# Designing a minibinder against a RelE/StbE family toxin

The site on this target asks a binder to cover exposed hydrophobic side chains on a set of strands and an adjoining loop, while also accommodating backbone polar groups and two neighbouring glutamates. The target is an mRNA interferase toxin of the RelE/StbE family, from a type II toxin-antitoxin system in Bacteria candidate phyla.

Target sequence: MHVLFSKTFTKTYKRLDQKIKKAFEIKLLIFIENEFDETLRNHSLQGKYDGVRSITITGDFRAHYVILLEESRTFVAIGTHSELYEK

Starting minibinder, 92 residues: SLVRLWAQLSLGQKRIAVEEVIAFTEKLVRTEEEQKEFERLAGKARAALNKDPNDGEAVLYNLLAMMHHFGVEPRDAKDVLEDIMKKTLGNN

Backbone model:
């Protein structure tokens, strides 16, 4: 399984604290090995986020991804709960 | 599905579709540094096609990687790929 990153994800990621970047890298390795590992708390979103999935990175940080191809996943956003779901 | 649509294209149509996606993305390139990266990513998409044109996962992965790098968001990239492949498939 391969991963892709949207430009929006990459721009946000560059600004993240190094601790959060390291946590994402760890969770990404787990994700690639087992997408539905219990520690990821992977779940589909609803409403205006229909078709988006969420995984837990650390604390209240989440990463959102979509599935465009069967053997790859595209990360589209990363942030705290308030950053991801508030206007 | 994107892979299902890819499978419907002939080899000639697959080549046309890849070049159309590359041409679309080229319009988004702004700087000389971006041009170098565009050429590298376009090259990877062409190489994936040449290696195995029937491996739609690999070809489409490289096309998506190129498009995302130049700011095409995932939903838009899916739409562009579908539109190009459908036009190529049904071109009259």
């Amino acid at each position: 399984m391969h991963v892709l990153f949207s430009k929006t994800f990459t721009k946000t990621y560059k600004r993240l604290d190094q601790k959060i970047k390291k946590a994402f890298e760890i969770k990404l390795l787990i994700f690639i090995e087992n997408e539905f590992d219990e520690t990821l708390r992977n779940h589909s979103l609803q409403g205006k986020y229909d078709g988006v999935r969420s995984i837990t990175i650390t604390g209240d940080f989440r990463a959102h991804y979509v599935i465009l191809l069967e053997e790859s996943r595209t990360f589209v956003a990363i942030g705290t709960h308030s950053e991801l779901y508030e206007k | 599905s994107l892979v299902r649509l890819w499978a419907q294209l002939s080899l000639g149509q697959k080549r046309i579709a890849v070049e159309e996606v590359i041409a679309f993305t080229e319009k988004l390139v702004r700087t000389e540094e971006e041009q170098k990266e565009f050429e590298r990513l376009a090259g990877k998409a062409r190489a994936a096609l040449n290696k195995d044109p029937n491996d739609g996962e690999a070809v489409l992965y490289n096309l998506l990687a190129m498009m995302h790098h130049f700011g095409v968001e995932p939903r838009d990239a899916k739409d562009v790929l579908e539109d190009i492949m459908k036009k190529t498939l049904g071109n009259n």

All structures and binding outcomes here are computed predictions, not laboratory measurements.

In the starting model, the binder's fourth helix presents Glu57, Leu60, Tyr61, Leu64, His68 and His69 to the target. Leu2 in the first helix, Glu73 in a loop, and Pro74 and Lys78 in the fifth helix complete the interface. Each step makes a replacement in the parent sequence, meaning the best design so far, and is judged against it.

## 1. Arg75 to Lys

Replacing Arg75 with Lys is predicted to be advantageous. Neither side chain keeps a steady contact with the target from this position in the fifth helix. Nearby, binder Glu73 gains a hydrogen bond to the backbone of target Thr8, so the benefit may be indirect. Lys75 joins the parent sequence.

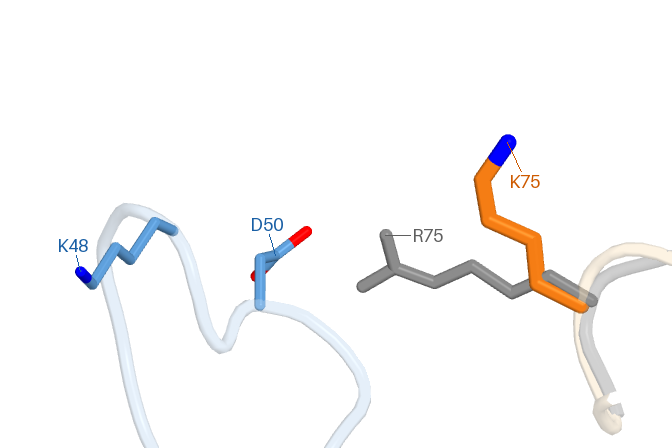
Arg75 to Lys, with the old side chain in gray, the new one in orange, and target Lys48 and Asp50 in blue. Throughout, dashed lines are the polar contacts of just the one model drawn; some don't hold up in repeat predictions, and the text doesn't count them.

## 2. Pro74 to Ser

With Pro74 changed to Ser, predicted binding is greatly reduced. Proline rests against target Ser6, Thr74 and Val76, whereas the serine variant cannot be placed reliably on the target. The ring probably supplies both a nonpolar surface and backbone rigidity at the start of the fifth helix. Pro74 stays.

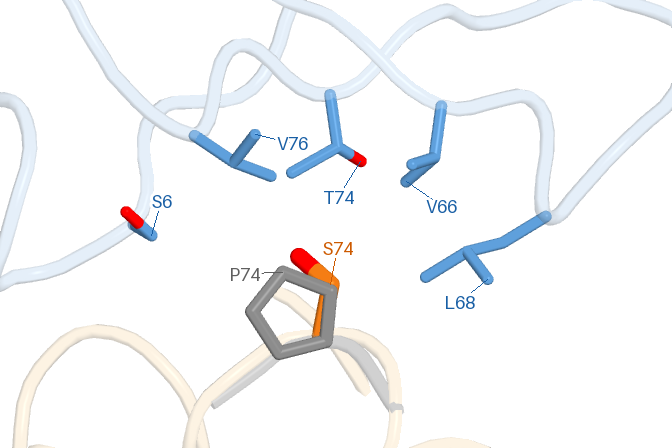
Pro74 to Ser, laid onto the parent's pose, with target Ser6, Thr74 and Val76.

## 3. Leu64 to Ile

Leu64 to Ile is predicted to be severely damaging. The leucine sits among target Leu4, Leu68 and Leu69, and with isoleucine no convincing complex emerges. Since the two are similarly hydrophobic, shape is the likely issue: branching next to the backbone may fit both this cluster and the helix poorly. Leu64 is retained.

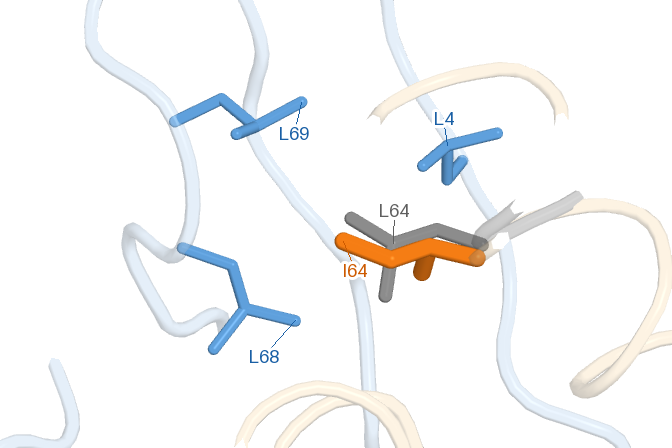
Leu64 to Ile, superimposed on the parent's pose, with target Leu4, Leu68 and Leu69.

## 4. His68 to Phe

The His68 to Phe variant is expected to be a stronger binder. Histidine touches target Leu4, while phenylalanine reaches both Leu4 and Thr74. A larger, nonpolar ring plausibly covers this strand surface better. The gain comes even though binder Glu73 loses its hydrogen bond to the backbone of target Thr8. Phe68 is carried forward.

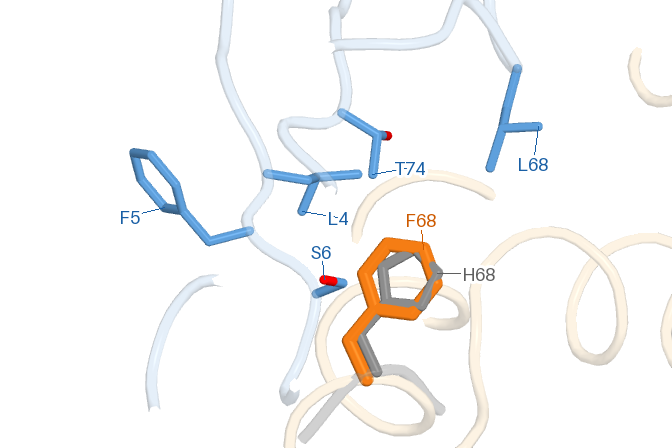
His68 to Phe, with target Leu4, Phe5, Ser6, Leu68 and Thr74.

## 5. Pro74 to Tyr

Changing Pro74 to Tyr reduces predicted binding. Tyrosine keeps contact with target Val76 but trades Ser6 and Thr74 for Val66 and Leu68. Binder Glu73 regains its bond to the target Thr8 backbone, while binder His69 loses its backbone hydrogen bond to target Lys7. The bulky ring seems to find other hydrophobic partners at the expense of the original fit, and the parent keeps proline.

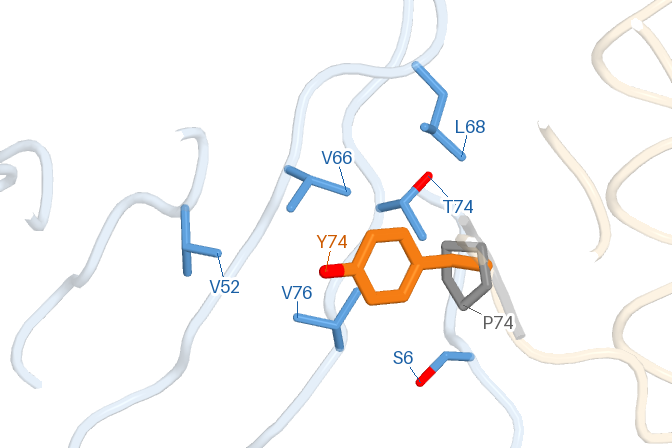
Pro74 to Tyr, with target Ser6, Val66, Leu68, Thr74 and Val76.

## 6. Leu60 to Val

Leu60 to Val is expected to give a much weaker binder. Both residues touch target Leu69, so the contacts alone do not explain the loss. Valine's shorter reach and lower preference for helices are possible causes. The replacement is dropped.

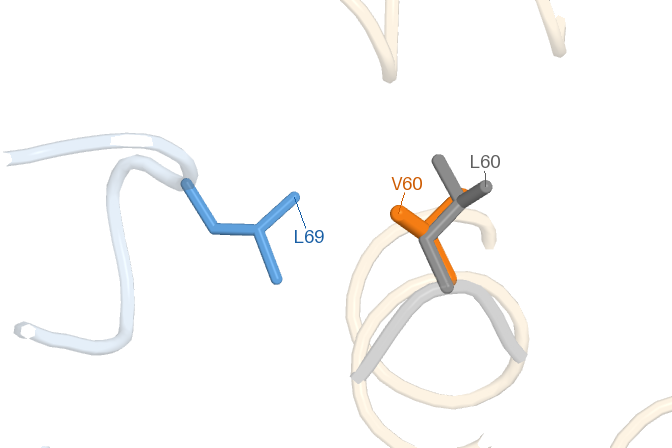
Leu60 to Val beside target Leu69.

## 7. Glu57 to Ser

Predicted binding is sharply reduced when Glu57 becomes Ser. The glutamate lies along target Leu69, Glu70 and Glu71 and hydrogen bonds to the backbone of the latter two. Serine only grazes Leu69 and Glu71, and binder Tyr61 loses contact with target Ser72. The backbone bonds and packing apparently outweigh any repulsion from target Glu70. Glu57 remains.

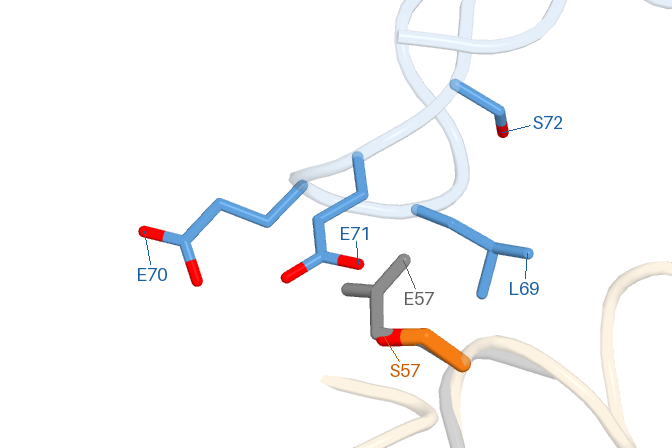
Glu57 to Ser, with target Leu69, Glu70, Glu71 and Ser72.

## 8. Tyr61 to Asn

Replacing Tyr61 with Asn is predicted to be damaging. Tyrosine lies against target His2, Leu4 and Ser72 and hydrogen bonds to the backbone of target Val3. Asparagine keeps only the His2 and Leu4 contacts. It can form hydrogen bonds but is probably too short to make this one. The parent keeps Tyr61.

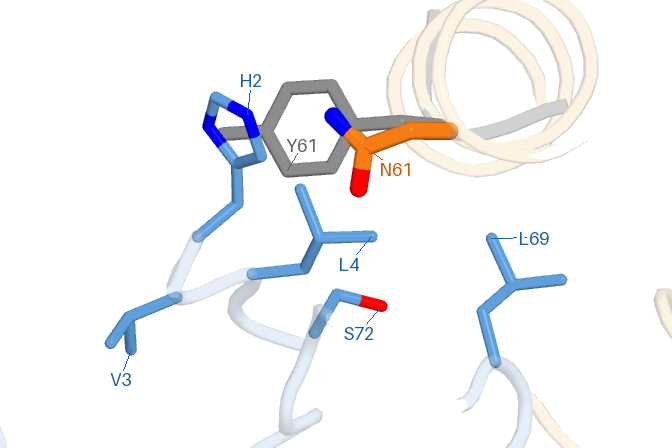
Tyr61 to Asn, with target His2, Val3, Leu4, Leu69 and Ser72.

## 9. Thr88 to Ile

Thr88 to Ile improves predicted binding. Neither residue, late in the fifth helix, has a lasting contact with the target, so the interface offers no explanation. Isoleucine might favor the helix or the binder's own packing. Ile88 enters the parent sequence alongside Phe68 and Lys75.

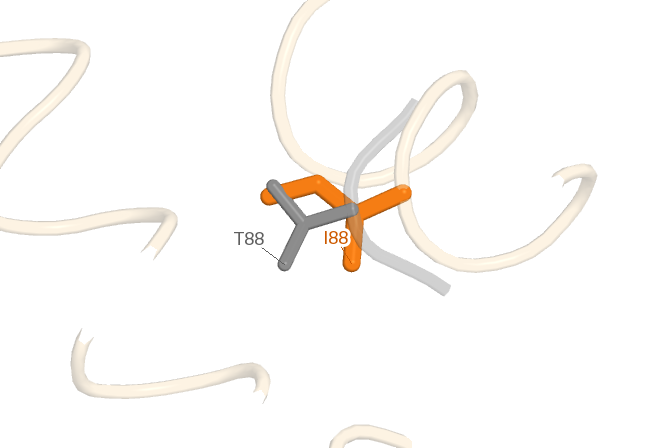
Thr88 to Ile, with no target residue near enough to be drawn.

## 10. Leu60 to Asp

Turning Leu60 into Asp is predicted to be highly damaging. Aspartate still meets target Leu69, but binder Leu64 loses its contact with target Leu4. A carboxylate is costly to bury against leucine and may unsettle the neighbouring packing. Like valine, it is also shorter and less suited to a helix. Leu60 stays.

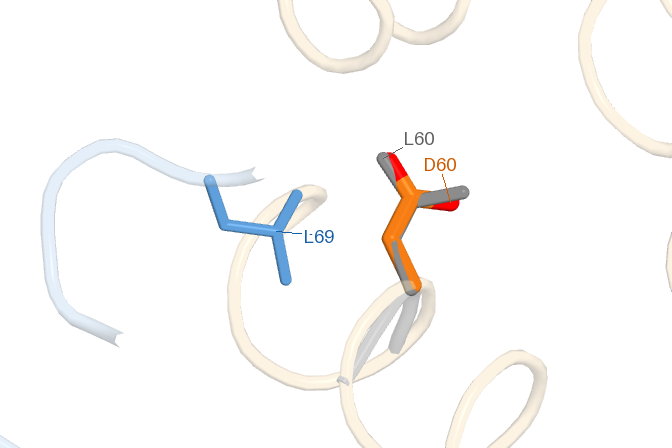
Leu60 to Asp beside target Leu69.

## 11. Glu57 to Asp

The Glu57 to Asp variant is expected to be a weaker binder. Aspartate keeps the packing and backbone hydrogen bond at target Glu71 but no longer engages Leu69 or Glu70. The charge is the same and the chain is one methylene shorter, which suggests that reach matters here. Glutamate is retained.

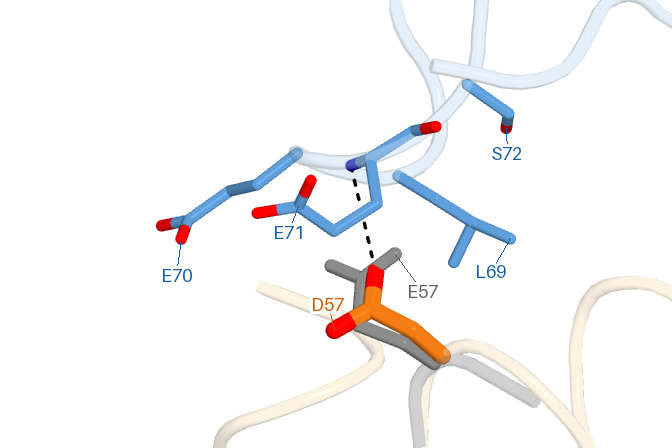
Glu57 to Asp, with target Leu69, Glu70, Glu71 and Ser72.

## 12. Glu57 to Leu

With Glu57 replaced by Leu, predicted binding is greatly reduced. Leucine touches only target Glu71, and its side chain cannot hydrogen bond to the loop. As with serine, binder Tyr61 loses contact with target Ser72. Aspartate's milder loss is consistent with its keeping part of the backbone bonding. The parent is unchanged.

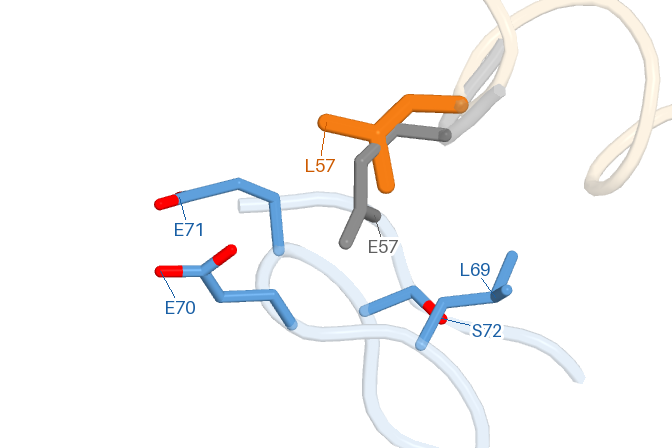
Glu57 to Leu, with target Leu69, Glu70, Glu71 and Ser72.

## 13. Val3 to Thr

Binder Val3 to Thr is predicted to be tolerated, with binding essentially unchanged. Both side chains just brush target Leu69 from the first helix. Their similar shape and marginal contact probably leave the added hydroxyl with little effect. With no clear gain, Val3 stays.

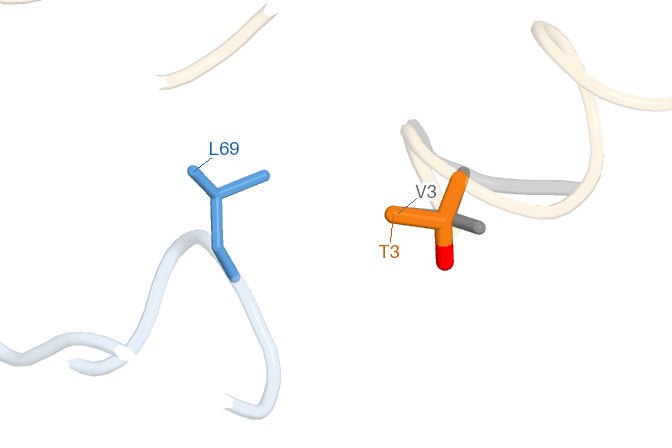
Binder Val3 to Thr near target Leu69.

## 14. Pro74 to Lys

Pro74 to Lys is expected to yield a far weaker binder. The variant has no dependable bound arrangement to compare with proline's fit against target Ser6, Thr74 and Val76. A flexible, charged chain presumably suits this patch poorly, and like serine and tyrosine it lacks proline's backbone constraint. It is not kept.

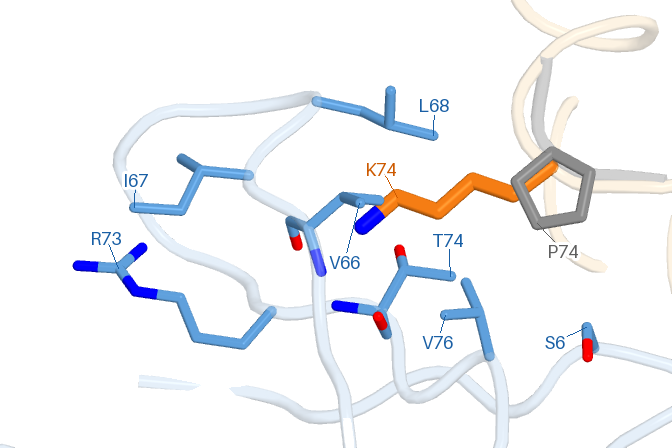
Pro74 to Lys, laid onto the parent's pose, with target residues including Ser6, Thr74 and Val76.

## 15. Leu64 to Arg

Replacing Leu64 with Arg is predicted to be severely damaging. Where leucine nestles among target Leu4, Leu68 and Leu69, the arginine variant yields no trustworthy placement. A long, charged side chain likely mismatches this cluster in both shape and polarity. Leu64 remains.

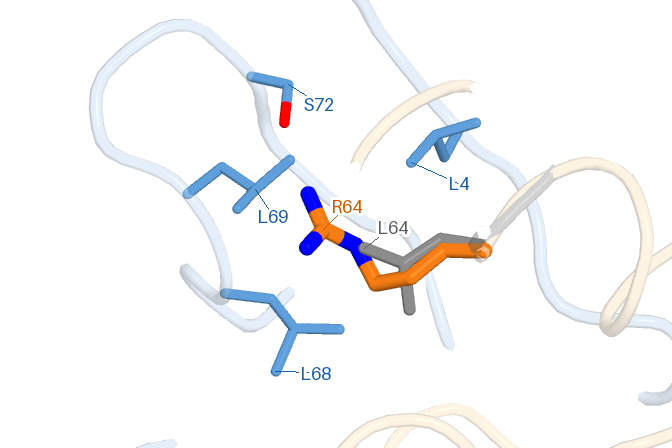
Leu64 to Arg, superimposed on the parent's pose, with target Leu4, Leu68, Leu69 and Ser72.

## 16. Val3 to Met

Predicted binding is reduced by changing binder Val3 to Met. Valine's glancing contact with target Leu69 disappears, though so slight a contact hardly explains the result. Since threonine is tolerated, a compact, branched residue may simply fit this part of the binder better. The parent keeps valine.

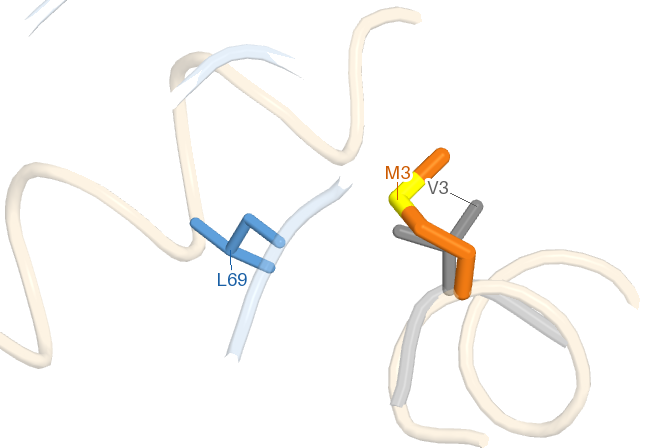
Binder Val3 to Met, shown with target Leu69.

## 17. Tyr61 to Gln

The Tyr61 to Gln variant is expected to be a weaker binder. Glutamine touches target His2, Leu69 and Ser72 but gives up Leu4 and the bond to the target Val3 backbone. Binder Glu57 shifts a backbone hydrogen bond from target Glu70 to Ser72 and stops packing against Glu70, while binder Phe68 picks up target Ser6. These adjustments apparently cannot make up for tyrosine's ring and hydroxyl, and Tyr61 stays.

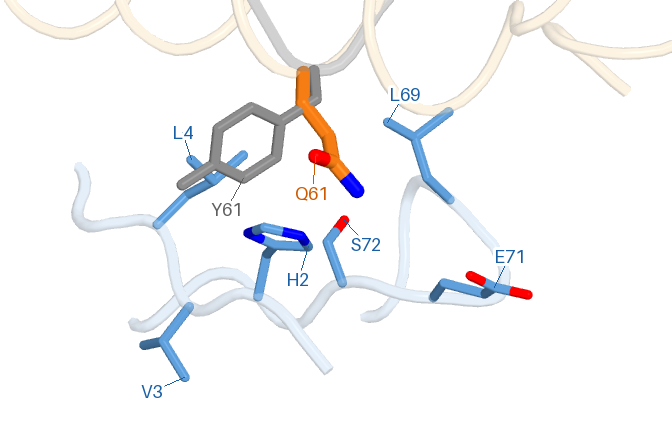
Tyr61 to Gln, with target His2, Val3, Leu4, Leu69, Glu71 and Ser72.

## The resulting design and what the target favors

The best design carries His68 to Phe, Arg75 to Lys and Thr88 to Ile. It is predicted to be a much stronger binder than the start, and its interface is modelled with confidence.

Final sequence: SLVRLWAQLSLGQKRIAVEEVIAFTEKLVRTEEEQKEFERLAGKARAALNKDPNDGEAVLYNLLAMMFHFGVEPKDAKDVLEDIMKKILGNN

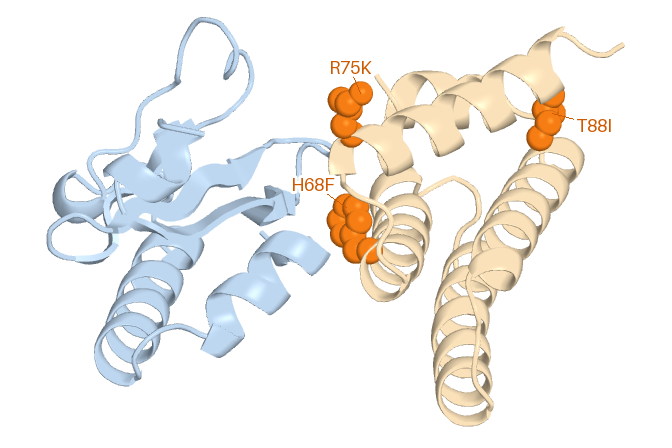
The final complex, with the target in pale blue, the binder in pale orange, and side chains that differ from the start as orange spheres.

The predictions favor a closely fitted hydrophobic face on the binder's fourth helix: leucines at 60 and 64 against the target's Leu4, Leu68 and Leu69 cluster, and phenylalanine at 68 spanning target Leu4 and Thr74. Around this face they favor side chains long enough to bond to the target backbone, with Glu57 reaching target Glu70 and Glu71 despite the like charge, and Tyr61 reaching target Val3. Proline is preferred at binder position 74, against target Ser6, Thr74 and Val76.

Binder His69 and Glu73 add hydrogen bonds to target Lys7 and Thr8, including the Thr8 backbone in the final model, and binder Leu2 and Lys78 add packing, although none of these positions is tested. Lys75 and Ile88 help without steady target contact, so positions outside the interface also deserve attention.

The predictions argue against charge or branching next to the backbone at binder positions 60 and 64, shorter or nonpolar residues at 57, amides in place of Tyr61, and giving up Pro74. Even conservative replacements at the centre of this interface can carry a large predicted cost.